# Designing a nanobody against an RrF2 family regulator

The target is an RrF2 family transcriptional regulator from Eubacteriales: MQLKQSTDYAIRIVMYLAEKQQIANSEEISTQMCIPQSVVATLAMPLQKAGILTTLRGVGGGFALCRRPEDISLYEIVNLMEGTTRINRCLEPDGFCSRNGVETCKLHRYYQKVQTGVDKAFQEMTIAKLLNDE

The starting nanobody, numbered sequentially along its chain: EVQLQASGGGLVQAGGSLRLSCAASGSIVNMFHTAWYRQSPGKERELVAKSRGGTTSYADSVKGRFTISNDAAKNTVDLQMNSLKPEDTAVYYCNADVPTVEGRRVSYDAVWGQGTQVTVSS

The two are predicted to dock like this:
């Protein structure tokens, strides 16, 4: 149940821009957050499309956040990058169960409880809280 | 450097409609926590409508007649004003939180636009 590396990198980009409150180019972000520079540029595209950051052209240009860190949740970034927050296949909308044991219900119900907790934790954690909370 | 530009005001007859538009200028053109205010001669500036994350609210005097909306493609906030009354005559101001840049530093400050005059004749 590990988030994709691209999701981890996207969170790092947003955290860096939020912490510095400065324009930063892909080279600076790459160096400071240990992300391949081409990957920074690639991930900026979906983050910009989602209205999390913007690109500034020209000399001294780079990336900057479009929203306050308190208005950006981990849920938004994780959902954007992963496409889902499901922890198990049986929680998908189609309700697929490879055991064909939907009637056992107890494990599925427990997974639903865990899933609710996971989603709530991501929704409640903003970038601002993350940067200010130990 | 970052300024808001309000447009769409003018003279209109009672019962008519106008659409105001507010756009950000400058190096970062994203607005959030947007609002419209108005000020009539001799009165205090009052909140007309505001939008925060898709949740809208309105002053009682304009509910059902005015609609605030955001256009993400144009990076504008608009105020559609219908069934206008002479009492709606005022200078209308837009306000938003915008990211602003000074050197390399980015801040997030509330910015006001220049007003646009709306005059509703009877």
């Amino acid at each position: 149940m590990q988030l994709k590396q691209s999701t981890d990198y996207a969170i790092r980009i947003v955290m860096y821009l939020a912490e510095k409150q400065q324009i930063a180019n892909s080279e600076e972000i790459s160096t400071q957050m240990c992300i391949p520079q081409s990957v920074v540029a690639t991930l900026a595209m979906p983050l910009q499309k989602a209205g999390i950051l913007t690109t500034l052209r020209g000399v001294g240009g780079g990336f900057a956040l479009c929203r306050r860190p308190e208005d950006i949740s981990l849920y938004e970034i994780v959902n954007l990058m992963e496409g889902t927050t499901r922890i198990n296949r049986c929680l998908e909308p189609d309700g697929f169960c490879s055991r064909n044991g939907v009637e056992t219900c107890k494990l599925h119900r427990y997974y639903q409880k865990v899933q609710t907790g996971v989603d709530k934790a991501f929704q409640e954690m903003t970038i601002a809280k993350l940067l200010n909370d130990e | 450097e970052v300024q808001l530009q309000a447009s769409g005001g003018g003279l209109v007859q009672a019962g008519g409609s106008l659409r105001l538009s507010c756009a950000a200028s400058g190096s970062i053109v994203n607005m959030f926590h947007t609002a419209w205010y108005r000020q009539s001669p001799g009165k205090e500036r009052e909140l007309v409508a505001k939008s925060r994350g898709g949740t809208t609210s309105y002053a009682d005097s304009v509910k059902g007649r005015f609609t605030i909306s955001n256009d993400a493609a144009k990076n504008t906030v608009d105020l559609q004003m219908n069934s206008l009354k002479p009492e709606d005559t005022a200078v209308y101001y837009c306000n938003a939180d915008v990211p602003t840049v000074e050197g390399r530093r980015v801040s997030y400050d509330a910015v006001w636009g220049q007003g646009t005059q709306v005059t509703v004749s009877s």

All structures and binding effects here are model predictions, and experiments might show something different.

## S27→W

The binder's S27, in CDR1, only grazes target L56. What happens when a large aromatic ring replaces it?

The change is expected to enhance affinity, and this candidate becomes the best design so far. W27 rests on target T54 and L56, probably covering strand surface that serine is too small to reach. Nearby, binder I28 loses its packing on target L56, and binder N30 shifts from target C66 to G51.

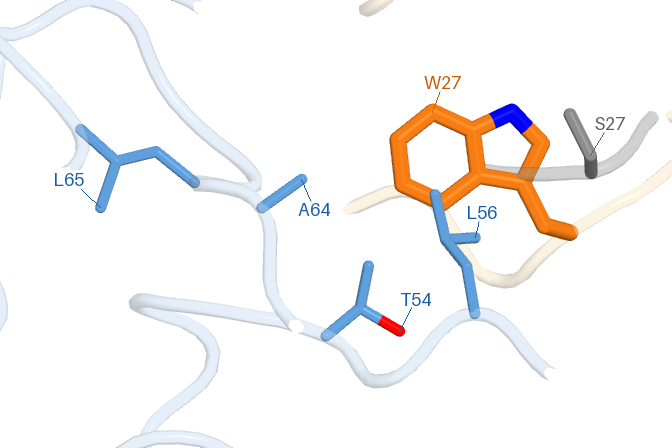
S27→W beside target T54 and L56, with the old side chain gray, the new one orange and target residues blue. Only one of the repeated predictions is pictured each time, with dashes for its possible hydrogen bonds; the text follows the consensus of the predictions, so the two can differ.

## N30→I / Y108→W

Binder N30 lies against target G51. In CDR3, Y108 packs against target L65, R67 and R68 and hydrogen-bonds to that stretch. Do greasier side chains help?

Predicted affinity is about the same, so neither change is kept. I30 adds target C66, while W108 preserves tyrosine's hydrogen bonds and also reaches target Q21 and P69. Extra contacts need not mean tighter predicted binding.

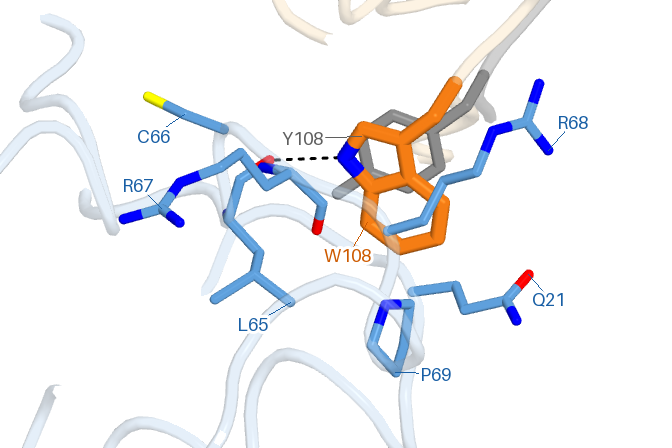
Y108→W with target Q21 and L65 through P69.

## V101→E

Binder V101, in CDR3, brushes target I23 and L56. Can so light a contact take a charge?

This candidate is predicted to bind more weakly, and no reliable pose emerges. Both target neighbors are hydrophobic, so glutamate probably gives up some water without finding a partner for its charge.

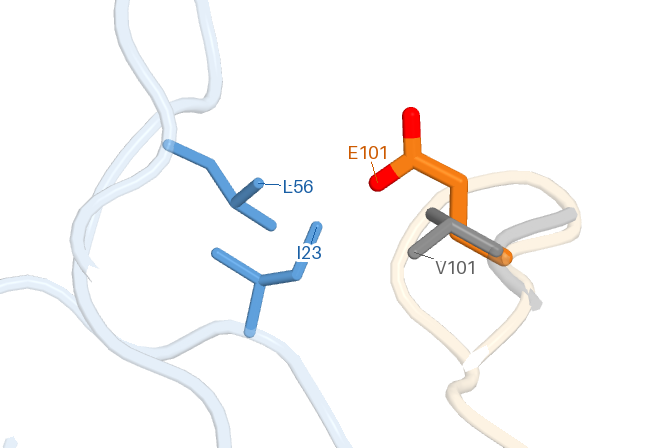
V101→E near target I23 and L56.

## W27→D / Y108→E

Binder W27 covers target T54 and L56, and Y108 lies along L65, R67 and R68. With target arginines nearby, how do acids fare in place of these rings?

They are expected to reduce affinity sharply, leaving the pose uncertain. Any attraction to the arginines apparently fails to repay the lost aromatic packing, though the two changes cannot be judged separately.

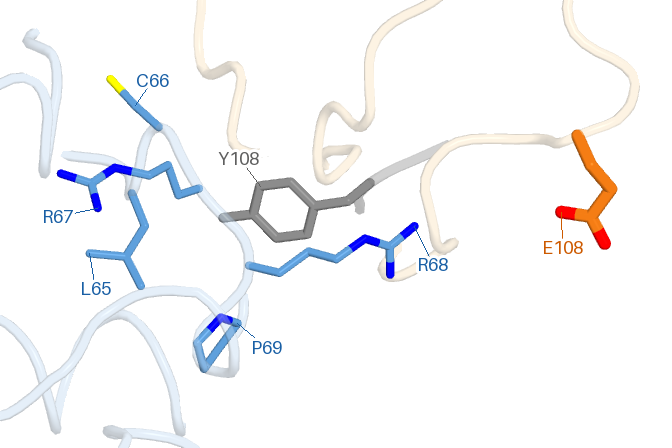
Y108→E overlaid on the earlier pose, with target L65 through P69.

## N30→G / G103→A / Y108→R

Binder N30 touches target G51, G103 in CDR3 skims I23, and Y108 sits against L65, R67 and R68. What follows from moving a glycine and adding a positive charge?

Much weaker binding is predicted, with no dependable pose. R108 may be repelled by target R67 and R68, but removing one glycine and adding another could also disturb the loops.

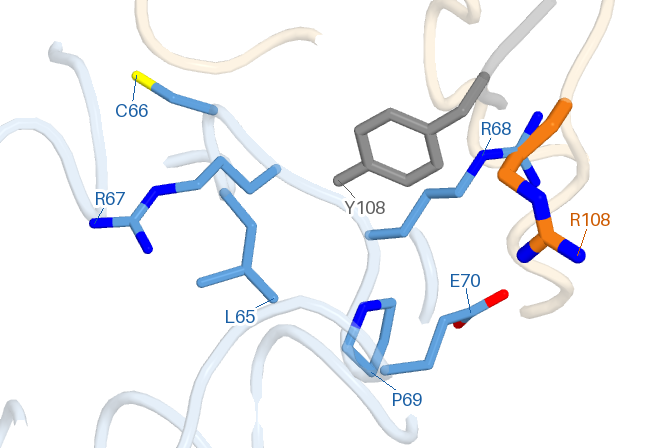
Y108→R overlaid on the earlier pose, with target L65 through E70.

## I28→A / V106→L

Binder I28 makes only glancing contact with target T54. V106, in CDR3, packs on target Q21 and Q22 and pairs its backbone with Q21. Do modest hydrophobic swaps matter here?

The candidate is predicted to bind worse, and its placement is unclear. Leucine lacks valine's branch next to the backbone, which favors an extended chain, so the pairing may suffer. Alternatively, I28 may help hold CDR1 in shape.

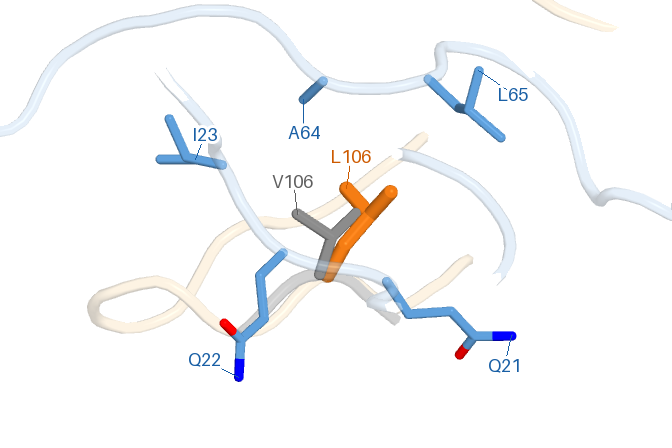
V106→L beside target Q21, Q22 and I23.

## I28→K / R104→V

Binder I28 is barely against target T54. R104, in CDR3, hydrogen-bonds to the backbone of target I23 and forms a salt bridge with target E28. Can the positive charge move from one loop to the other?

The pair is expected to reduce affinity greatly, and no pose is convincing. Valine can reproduce none of arginine's side-chain hydrogen bonds, a plausible cause, although K28 may contribute.

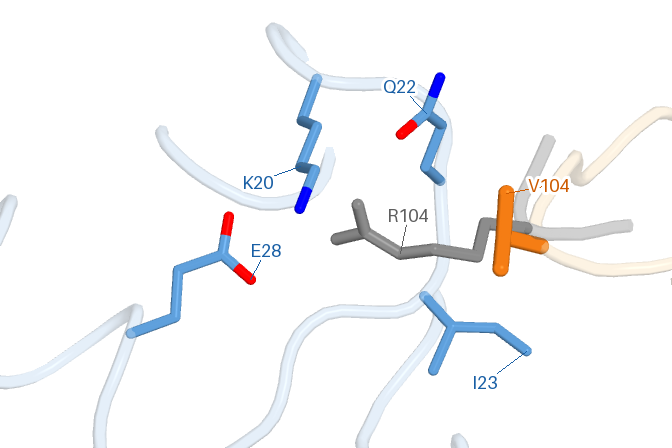
R104→V near target Q22, I23 and E28.

## F32→K

Binder F32, in CDR1, packs against target R67 and D71. Would lysine profit from the nearby acid?

Binding is predicted to be weaker, and the model settles on no clear pose. A flat ring can lie against arginine, whereas lysine probably loses that packing and brings a like charge toward R67.

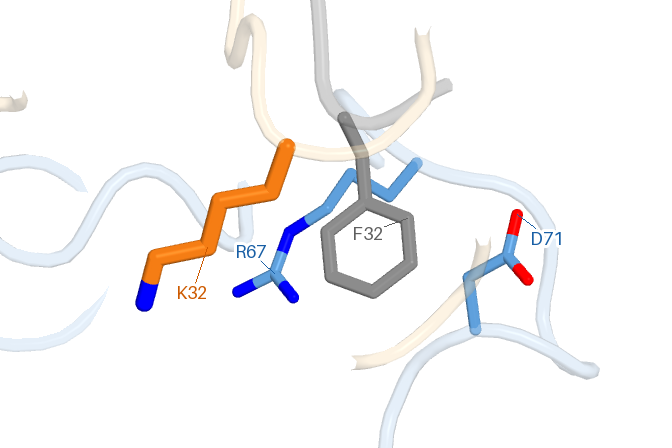
F32→K beside target R67 and D71.

## D97→G / Y108→P

Binder D97, in CDR3, forms a salt bridge with target R68 but also sits near the like charge of D71. Y108 packs along target L65, R67 and R68, with a backbone hydrogen bond to R68. What do glycine and proline do here?

This candidate is predicted to bind far worse and has no trustworthy pose. Glycine cannot form the salt bridge, and proline has neither an aromatic ring nor a backbone NH. The hold on R68 is probably weakened from both sides.

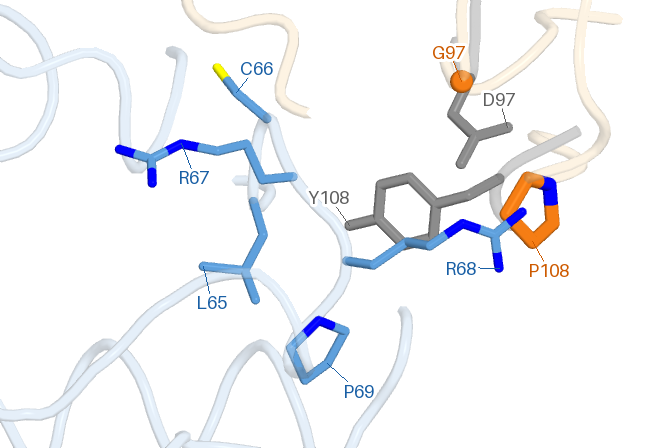
Y108→P and D97→G overlaid on the earlier pose, with target L65 through P69.

## G103→L / R105→M / Y108→K

In the binder's CDR3, G103 grazes target I23, R105 grazes Q21 and Q22, and Y108 rests on L65, R67 and R68. How do two hydrophobic side chains and a lysine fare?

Predicted affinity falls steeply, with no secure placement. K108 would put a positive charge beside the target's arginines, and L103 may strain the loop. Neither can be singled out, nor can M105 be cleared.

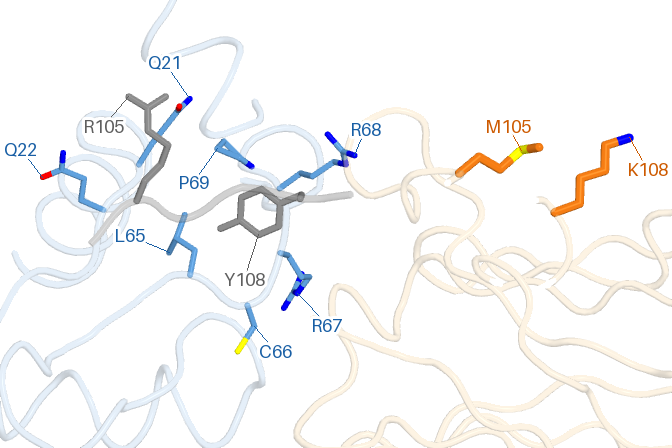
Y108→K and R105→M overlaid on the earlier pose, with target Q21, Q22 and L65 through P69.

## F32→W / V106→I

Binder F32 meets target R67 and D71, while V106 lies along Q21 and Q22. What if each grows but keeps its character?

The candidate is predicted to bind about as well and is not carried forward. W32 has the same partners as phenylalanine. I106 keeps the backbone pairing with target Q21 and adds I23 and A64, which fits the idea that branching near the backbone suits this position.

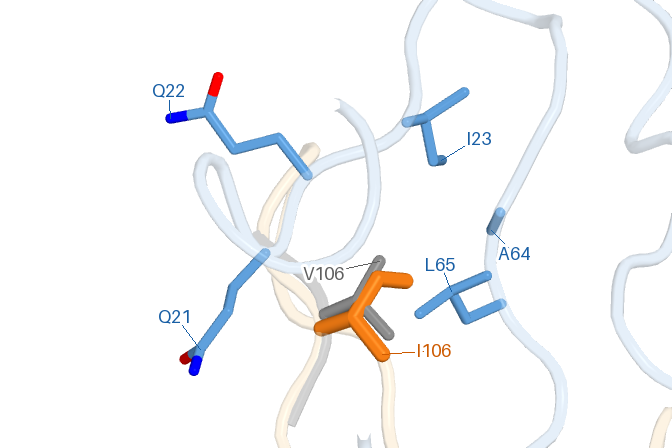
V106→I with target Q21, Q22, I23 and A64.

## F32→Y / R104→N / V106→P

Binder F32 packs on target R67 and D71, R104 bonds to I23 and E28, and V106 pairs with the backbone of Q21. What comes of changing them together?

A large reduction in affinity is expected, and the pose is unresolved. Proline cannot donate a backbone hydrogen bond, and asparagine lacks arginine's reach and charge, so CDR3 may lose its grip on the target loop. The effect of Y32 is unknown.

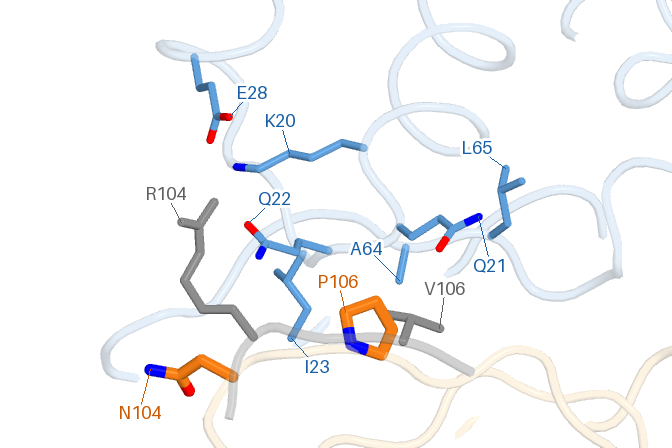
V106→P and R104→N near target Q21, Q22, I23 and E28.

## F32→W

Binder F32 lies against target R67 and D71. What does tryptophan do there alone?

Predicted binding is essentially unchanged, so phenylalanine stays. W32 contacts the same residues, suggesting that an aromatic face matters more than its size. It also implies that V106→I was roughly neutral in the earlier pair.

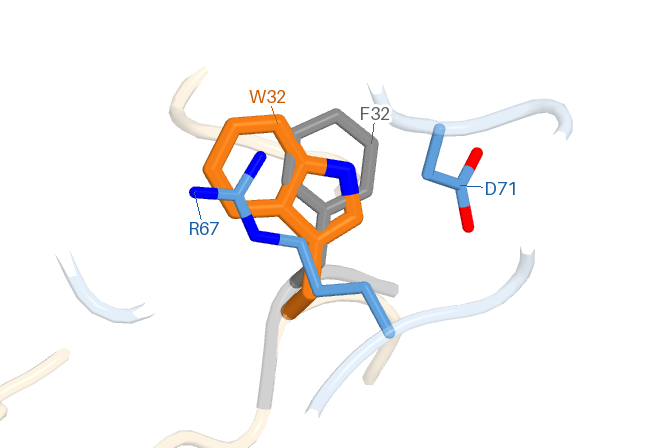
F32→W beside target R67 and D71.

## P99→W / R104→N

Binder P99, in CDR3, sits against target C66, and R104 engages I23 and E28. How does the loop respond to a bulkier residue at one site and a shorter one at the other?

The candidate is predicted to bind much more weakly, without a credible pose. Tryptophan may crowd C66, and asparagine again removes arginine's long reach. Either could account for the loss.

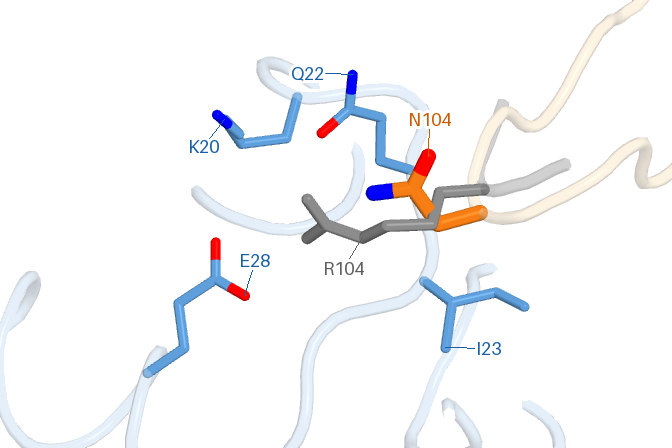
R104→N near target Q22, I23 and E28.

## G53→H / P99→A / Y108→W

Binder G53, in CDR2, has no consistent contact with the target. P99 touches target C66, and Y108 lies along L65, R67 and R68. What do these changes do together?

They are expected to enhance affinity, and all three enter the best design so far. H53 packs against target R67 and hydrogen-bonds to it, A99 keeps C66, and W108 extends to Q21 and P69. In CDR1, N30 gains a hydrogen bond to the backbone of target C66, while W27 loses target T54. The new CDR2 contact is an appealing explanation, since W108 brought no predicted gain alongside I30, but no change is isolated.

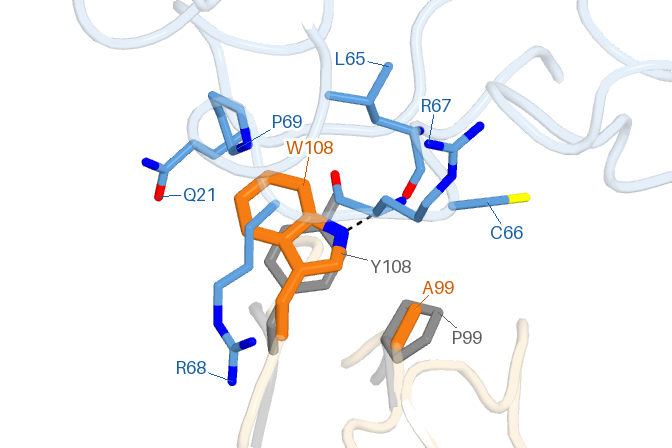
Y108→W and P99→A with target Q21 and L65 through P69.

## F32→M / V101→P / V106→T

Binder F32 now packs on target R67, V101 on I23, and V106 on Q21 and Q22. Can residues of broadly similar size stand in?

Far worse binding is predicted, and no firm pose is found. Methionine gives up the ring against R67, proline constrains CDR3, and threonine keeps valine's shape but adds polarity. Any of these may contribute.

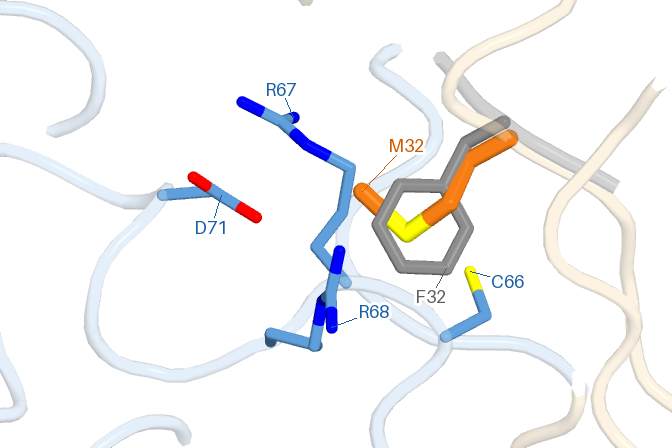
F32→M near target C66, R67, R68 and D71.

## V29→I / H33→I

In the binder's CDR1, V29 rests on target T54 and H33 on D71. What does isoleucine do at both sites?

This candidate is predicted to bind more tightly and becomes the best design so far. I29 spans target T54 and C66, while I33 hardly reaches D71, which now hydrogen-bonds to binder H53. Binder R104 trades its salt bridge with target E28 for a hydrogen bond to the backbone of G60, and binder W108 loses its backbone bond to target R68. Fuller packing by I29 or the rearrangement around D71 could explain the gain.

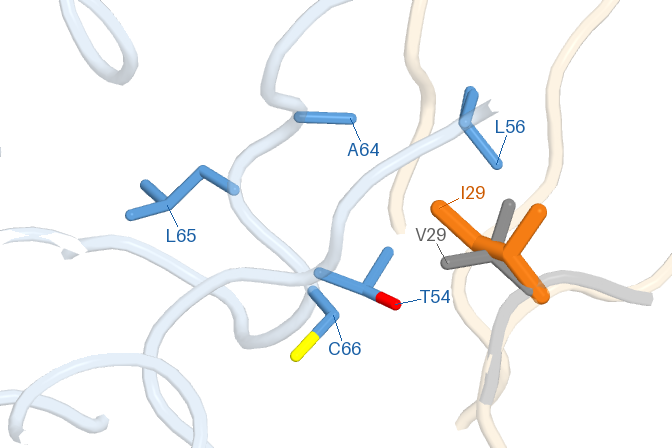
V29→I with target T54, L56 and C66.

## The resulting design

The best design overall carries S27→W / V29→I / H33→I / G53→H / P99→A / Y108→W. It is predicted to bind far more tightly than the starting nanobody, with moderate confidence in the modelled interface.

Its sequence: EVQLQASGGGLVQAGGSLRLSCAASGWIINMFITAWYRQSPGKERELVAKSRHGTTSYADSVKGRFTISNDAAKNTVDLQMNSLKPEDTAVYYCNADVATVEGRRVSWDAVWGQGTQVTVSS

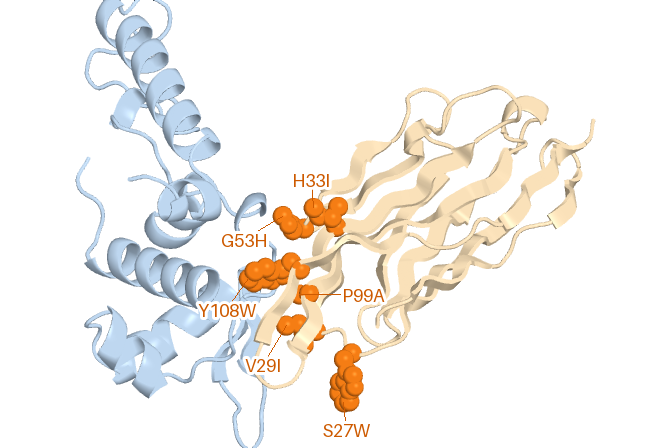
The final complex, with the target pale blue, the binder pale orange and the changed side chains as orange spheres.

## What this target wants from a binder

Around target L65 through D71, the predictions favor rings against the arginines: Y or W at binder position 108, F or W at 32, and H53 as part of a combination. Binder D97 pairs with target R68, and binder R52 with D71. Target C66 accommodates a compact P or A at 99, along with binder I29 and N30.

Along target Q21 through I23, they favor backbone pairing through binder positions 104 and 106, with arginine at 104, V or I at 106, and hydrophobic V101 beside them. The salt bridge to target E28 appears dispensable. Near target T54 and L56, hydrophobic bulk is favored: W27 gives a predicted gain by itself, although it is not among the main contacts in the final model.

The clearest things to avoid are glutamate at 101 and lysine at 32, each unfavorable alone. The predictions also disfavor charge or proline at 108, shorter residues at 104, and proline within the CDR3 stretch that follows the target loop, though that evidence comes only from combined changes.